Researcher: The target is the Stage 0 sporulation protein A homolog from Heliobacterium, possibly just one domain: MPKKVLIVDNSQFMRLLLKKMLIGTEYVVHEASSGSEAIYLWKSIQPDIATVDISMPEMDGFETIKAIKVLYPGAKIIVCSARNHESTVDDALRAGAVDYLVKPITKEKLLSMLKKIL

The starting design is a 76-residue minibinder: SEEEIERTKEILIAILEALEGNLEKEDREMAKTALDFLKDPKIKATPKDLEHLTRNTIFLIEQSIEYAKRHGYIPN

Structure prediction before any mutation:
Amino acid sequence: MPKKVLIVDNSQFMRLLLKKMLIGTEYVVHEASSGSEAIYLWKSIQPDIATVDISMPEMDGFETIKAIKVLYPGAKIIVCSARNHESTVDDALRAGAVDYLVKPITKEKLLSMLKKIL
Amino acid sequence: SEEEIERTKEILIAILEALEGNLEKEDREMAKTALDFLKDPKIKATPKDLEHLTRNTIFLIEQSIEYAKRHGYIPN
């Protein structure tokens, strides 16, 4: 069965950029524009991995990760962060994220990360 | 403002088009994705989108400088 990737980011451009990096790969891509939407969609999509932006304003990525891990303890989550948010990345990893990517994210970094974890 | 958003888009488009041919393949694909987004009349870019587009464009400028160094067009 193909692996499902859920991209969680409140920027339409960022979701498009990451989605295009995965076109033509073995991954099936789903999107969420907020932590709340990601949590809602997790039940039906059951993604194999998610990328979560930690700077979303209405529900920060840190709280999104904690909520998902409470509901789905086996969830695999990669944090996406800006370079100047390193202390927040540490908090996200403590909340249960499996790894992180620093923006700007390249196709090589994204694919390497997905192969490492999946 | 809406006028400032449109001016920012015009500036980003001009920069990204000027980088054409001075980027490695993966970076050219990023530039094309950004151009397609900026030029799509059905998309209303938010301030958050423009922030990311600006950072992406700065990254691509940096990549084009490294490209030029690797290919001998400018000194190290």

How does it sit?

Modeller: All structures and outcomes here are computed, not measured. The binder's second helix lies against target Q12, F13, L16, L17 and K20, with binder E26 hydrogen-bonding to the backbone of target K107 and E108. Its third helix runs past target S11, F13, M14 and P104. Both helices surround target F13.

Researcher: The start is our reference, the best design so far. Should I expect F59V to boost binding?

Modeller: No, expect a steep decline. Binder F59, in the third helix, rests on target P104, and with valine there is no reliable placement. Aromatic rings stack well against proline, and valine may be too short to substitute.

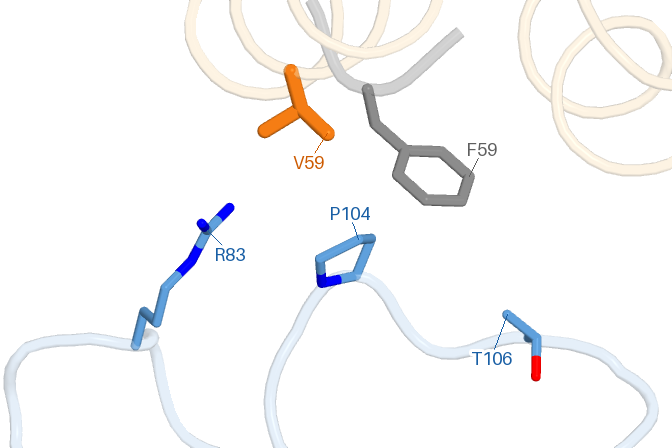
F59V near target R83, P104 and T106, with the old side chain gray, the new one orange and target residues blue. Only one of the repeated predictions is pictured each time, with dashes for its possible hydrogen bonds; the description keeps to bonds found in a majority of the models.

Researcher: Can the F37I and L53Y variant out-bind the reference?

Modeller: No, it is predicted to fall far short. Binder F37, in the second helix, covers target Q12, F13 and L16, while binder L53, in the third, meets target F13. The variant's position is uncertain, and neither mutation can be blamed individually.

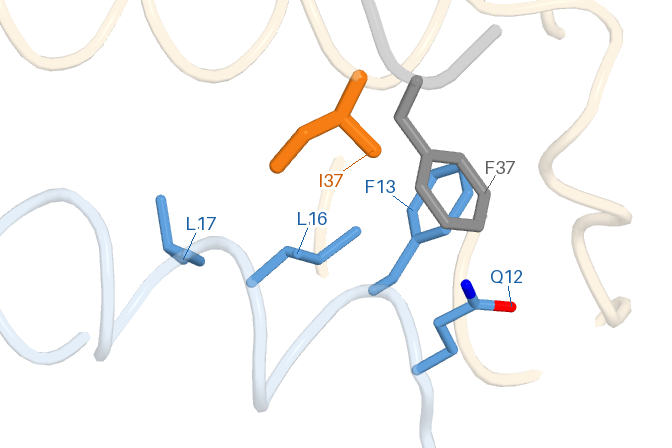
F37I near target Q12, F13, L16 and L17.

Researcher: How does T33M stack up against the reference?

Modeller: Far behind in predicted binding. Binder T33, in the second helix, nestles against target L16, L17 and K20. Methionine gives no dependable pose, perhaps because its longer chain crowds a close fit.

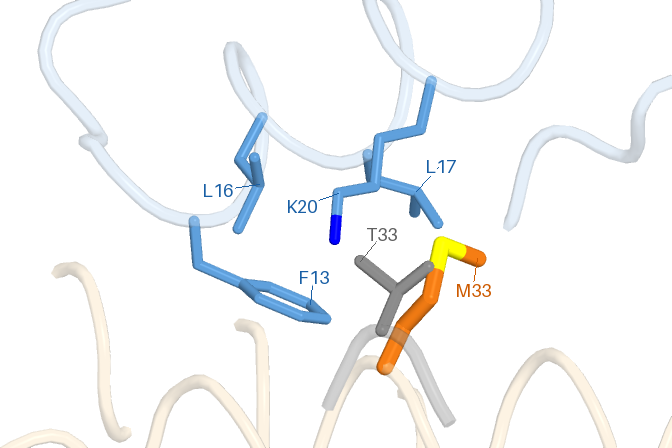
T33M near target F13, L16, L17 and K20.

Researcher: Before I order F37Y with F59Y, does the pair hurt binding?

Modeller: Yes, predicted binding suffers. Each mutation adds a hydroxyl to a binder ring, one against target Q12, F13 and L16, the other against target P104. Burying a hydroxyl can be costly, but without a trustworthy pose I can't say whether either does so.

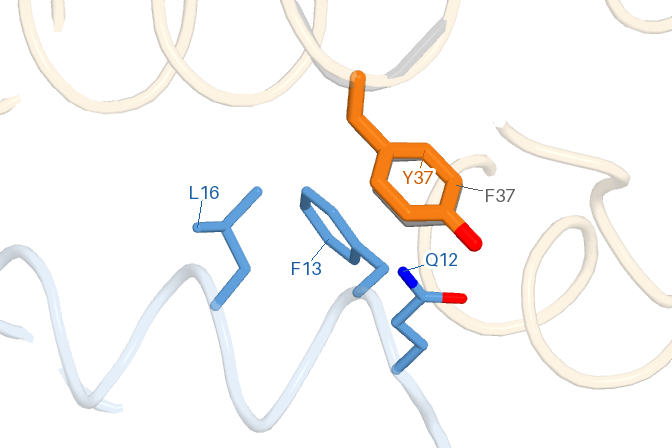
F37Y near target Q12, F13 and L16.

Researcher: If D49E and L53F were made, would binding suffer?

Modeller: Yes, badly, by prediction. Binder D49, in the third helix, hydrogen-bonds to target S11 and the backbone of target Q12 and F13. Glutamate might overshoot those partners, or phenylalanine might crowd target F13. The variant doesn't dock convincingly, leaving both possibilities open.

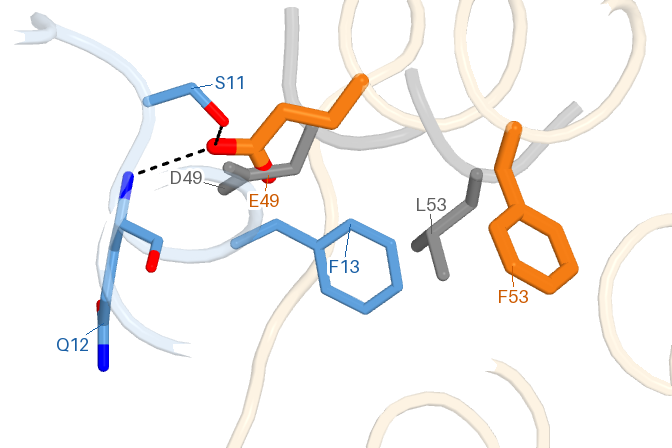
D49E and L53F near target S11, Q12 and F13.

Researcher: Should I expect K32Q with K48R to boost binding?

Modeller: Yes, a boost is likely, and this becomes the reference. Binder position 32 has no lasting target contact either way. In the third helix, binder K48 only grazes target N10 and S11. Arginine hydrogen-bonds to that N10, rests against S11 and forms a salt bridge with target D53, though it nears the positive target K103. These contacts suggest arginine helps, but this round doesn't isolate it.

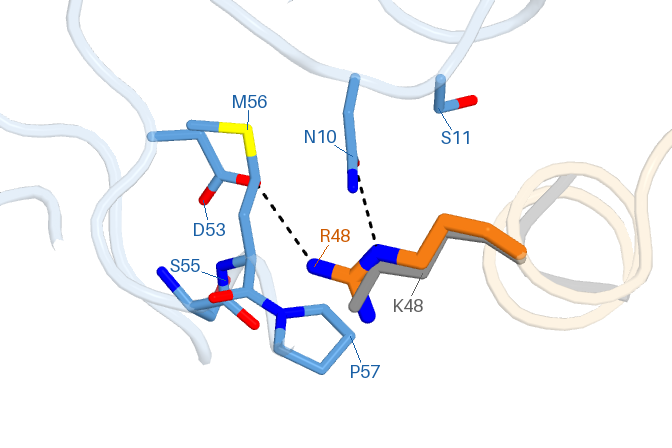
K48R near target N10, S11, D53 and S55.

Researcher: Can F37S out-bind the new reference?

Modeller: No, its predicted binding falls far short, with no settled pose. Small, polar serine presumably cannot replace the ring's cover over target Q12, F13 and L16.

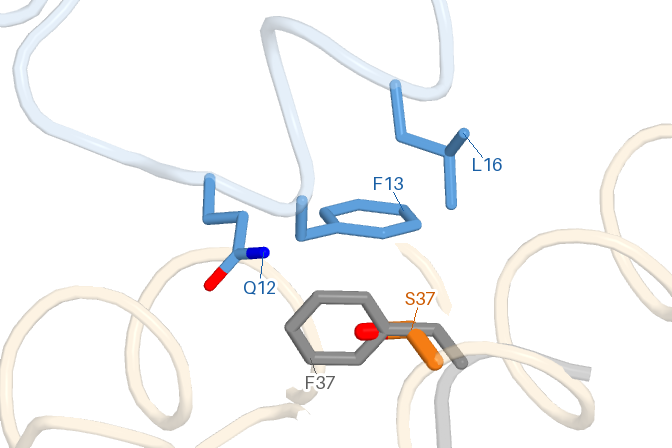
F37S near target Q12, F13 and L16.

Researcher: How does F37I with I43E stack up?

Modeller: Far behind, as modelled, and its placement is unclear. Isoleucine again replaces the binder's flat ring with a branched chain, while glutamate puts charge on a binder loop that only brushes target Q12. Either could contribute.

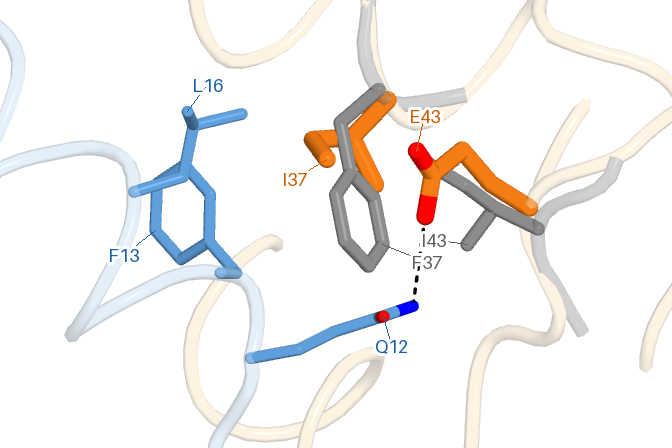
F37I and I43E near target Q12, F13 and L16.

Researcher: Before I order H52N, does it hurt binding?

Modeller: No, it is predicted to help greatly, and becomes the reference. Binder H52, in the third helix, touches target S11, F13, M14 and K103. Asparagine keeps the F13 and M14 contacts and hydrogen-bonds to S11 and K103, so its compact amide seems to suit this partly polar pocket. Binder R55 also settles against target K103 and P104, despite sharing the lysine's charge, while binder D36 loses its salt bridge to target K20.

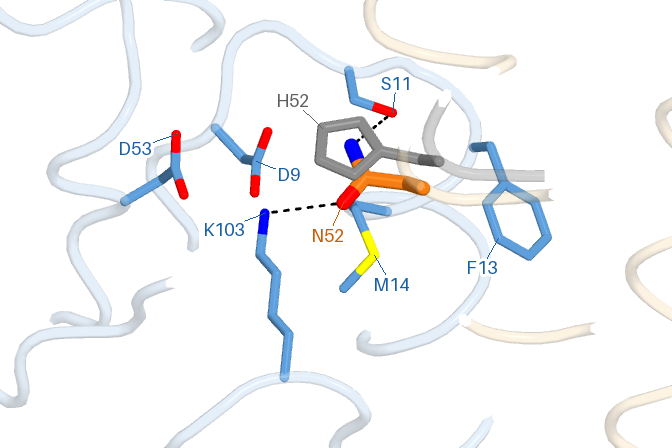
H52N near target S11, F13, M14 and K103.

Researcher: If L53N were made, would binding suffer?

Modeller: Yes, it is expected to. Asparagine still touches target F13, but a polar amide is probably a poorer partner for that ring than leucine. Binder R48 also loses its hydrogen bond to target N10, and binder R55 its contact with target P104.

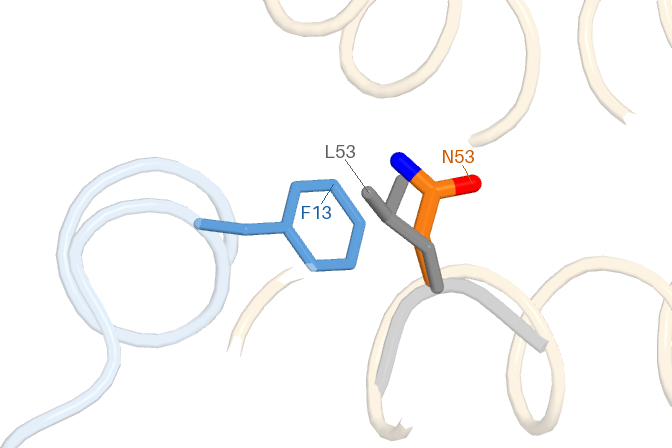
L53N beside target F13.

Researcher: Should I expect N56F to boost binding?

Modeller: No, expect a decline. Binder N56, in the third helix, touches target F13. Phenylalanine also reaches target L17, but binder T33 loses contact with target L17 and K20. The ring may be displacing existing packing.

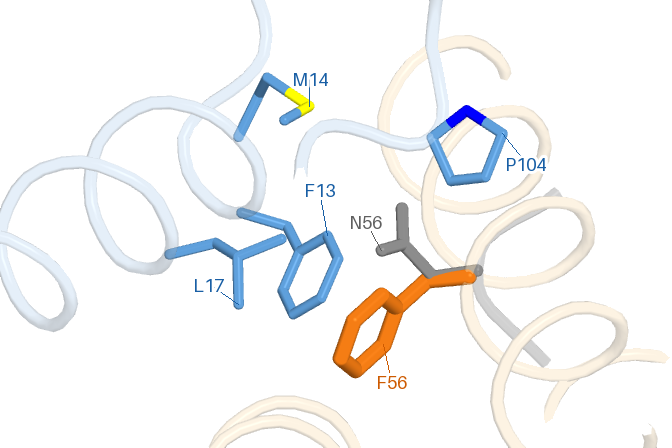
N56F near target F13, M14, L17 and P104.

Researcher: Can F37Y with N56F out-bind the reference?

Modeller: No, the prediction puts it far short. Tyrosine keeps the contacts with target Q12, F13 and L16, and binder F56 again reaches target L17 as binder T33 loses it. Binder R48 slips off target S55, and binder R55 off target K103. Since N56F alone costs less, the hydroxyl probably adds a penalty.

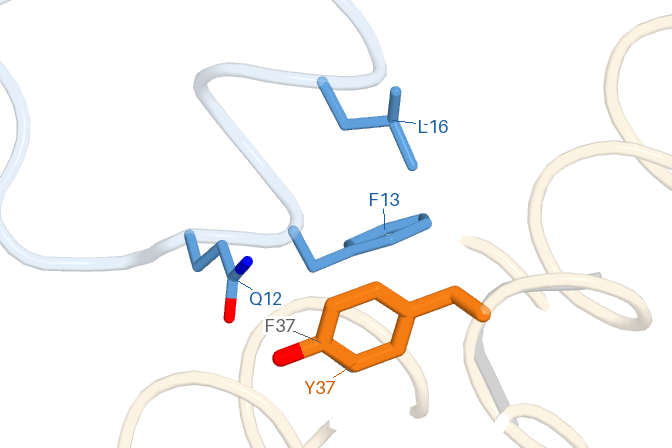
F37Y near target Q12, F13 and L16.

Researcher: How does A34M stack up?

Modeller: Ahead in predicted binding, making it the reference. Binder position 34, in the second helix, touches target F13 before and after. With no new partner to explain the gain, I infer that flexible, nonpolar methionine covers the ring more fully than alanine.

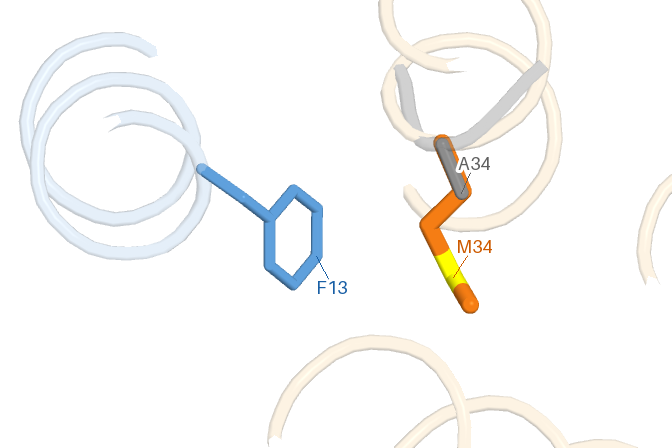
A34M beside target F13.

Researcher: Before I order N52D, does it hurt binding?

Modeller: No, it's predicted to be essentially neutral, so we keep asparagine. Aspartate retains the hydrogen bond to target S11 and the contacts with target F13 and M14. It forms a salt bridge with target K103, and binder D49 and the backbone of binder K44 gain hydrogen bonds to target Q12. Repulsion from nearby target D9 may cancel these gains.

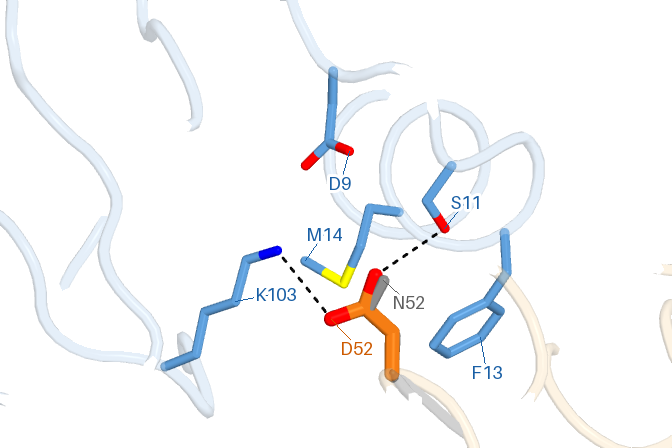
N52D near target D9, S11, F13, M14 and K103.

Researcher: If R48K were made, would binding suffer?

Modeller: Yes, predicted binding drops. Lysine keeps the hydrogen bond to target N10 and the salt bridge to target D53, but loses the contact arginine now makes with target S55. Binder E26 also stops resting against target K107. This reversal supports arginine's role in the earlier gain, perhaps through its broad, flat tip.

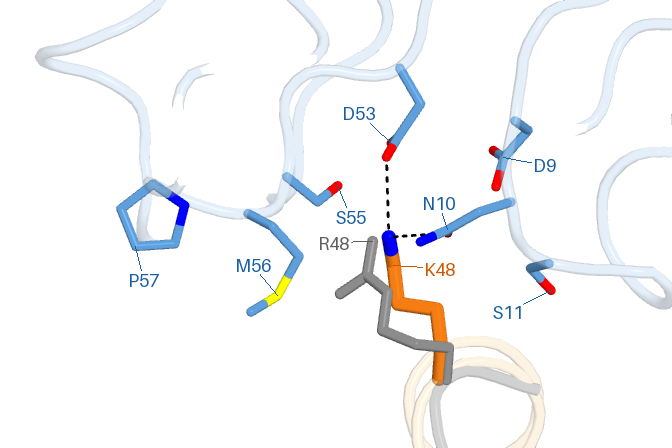
R48K near target N10, S11, D53 and S55.

Researcher: Should I expect L53W to boost binding?

Modeller: No, expect a sharp decline. Tryptophan touches target F13 just as leucine does, so the contacts don't explain it. The double ring may simply be too bulky.

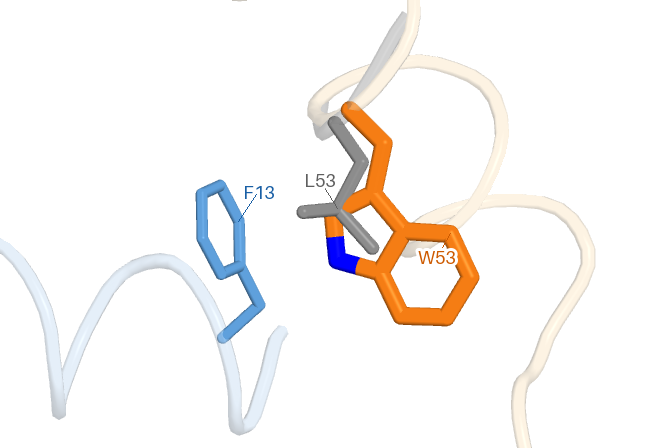
L53W beside target F13.

Researcher: Can L53F alone out-bind the reference?

Modeller: No, it is predicted to fall far short. It still meets target F13, but binder T33 loses target K20 and binder R48 loses target S55. Given the other variants here, this position seems to need leucine's moderate size as well as its nonpolar character.

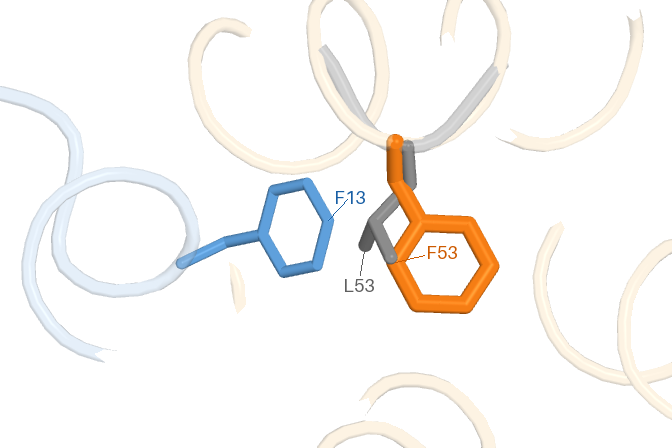
L53F beside target F13.

Researcher: How does R55K stack up?

Modeller: Behind in modelled binding. Binder R55, in the third helix, lies across target A82, K103 and P104. Lysine merely skims A82, and binder R48 loses target S55. Arginine's packing apparently outweighs the nearby like charge.

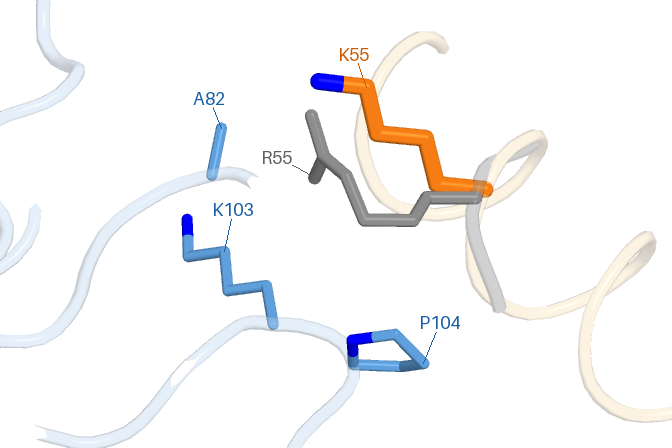
R55K near target A82, K103 and P104.

Researcher: Which design is best overall?

Modeller: The one carrying K32Q, A34M, K48R and H52N, with a confidently modelled interface and predicted binding far better than the start: SEEEIERTKEILIAILEALEGNLEKEDREMAQTMLDFLKDPKIKATPRDLENLTRNTIFLIEQSIEYAKRHGYIPN

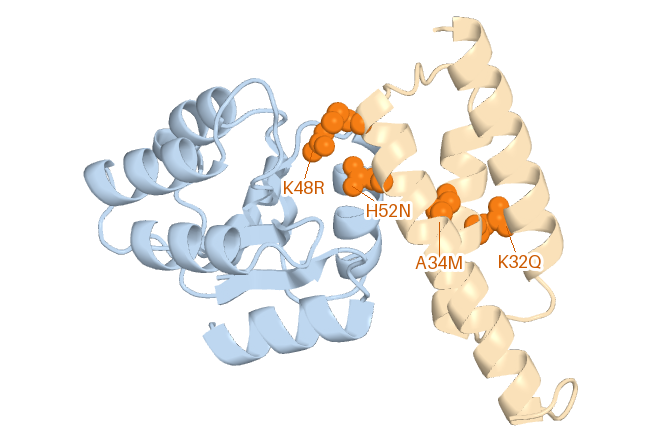
The final complex, with the target pale blue, the binder pale orange and side chains that differ from the start as orange spheres.

Researcher: What does this target want from a binder?

Modeller: The predictions favor a close-fitting collar around target F13, made of binder M34, F37, L53 and N56, with compact binder T33 against target L16, L17 and K20. On the polar side, they favor binder arginine at 48 for target N10, D53 and S55, and asparagine or aspartate at 52 for target S11 and K103. Around target P104, they favor binder arginine at 55 and phenylalanine at 59. Binder E26 and D49 hydrogen-bond to target backbone throughout, though neither is tested alone.

The predictions argue against replacing binder F37, shrinking F59, lengthening T33, putting rings at 53 or 56, making 53 polar, or trading either arginine for lysine. Extra bulk pays off only at positions that appear to have room for it.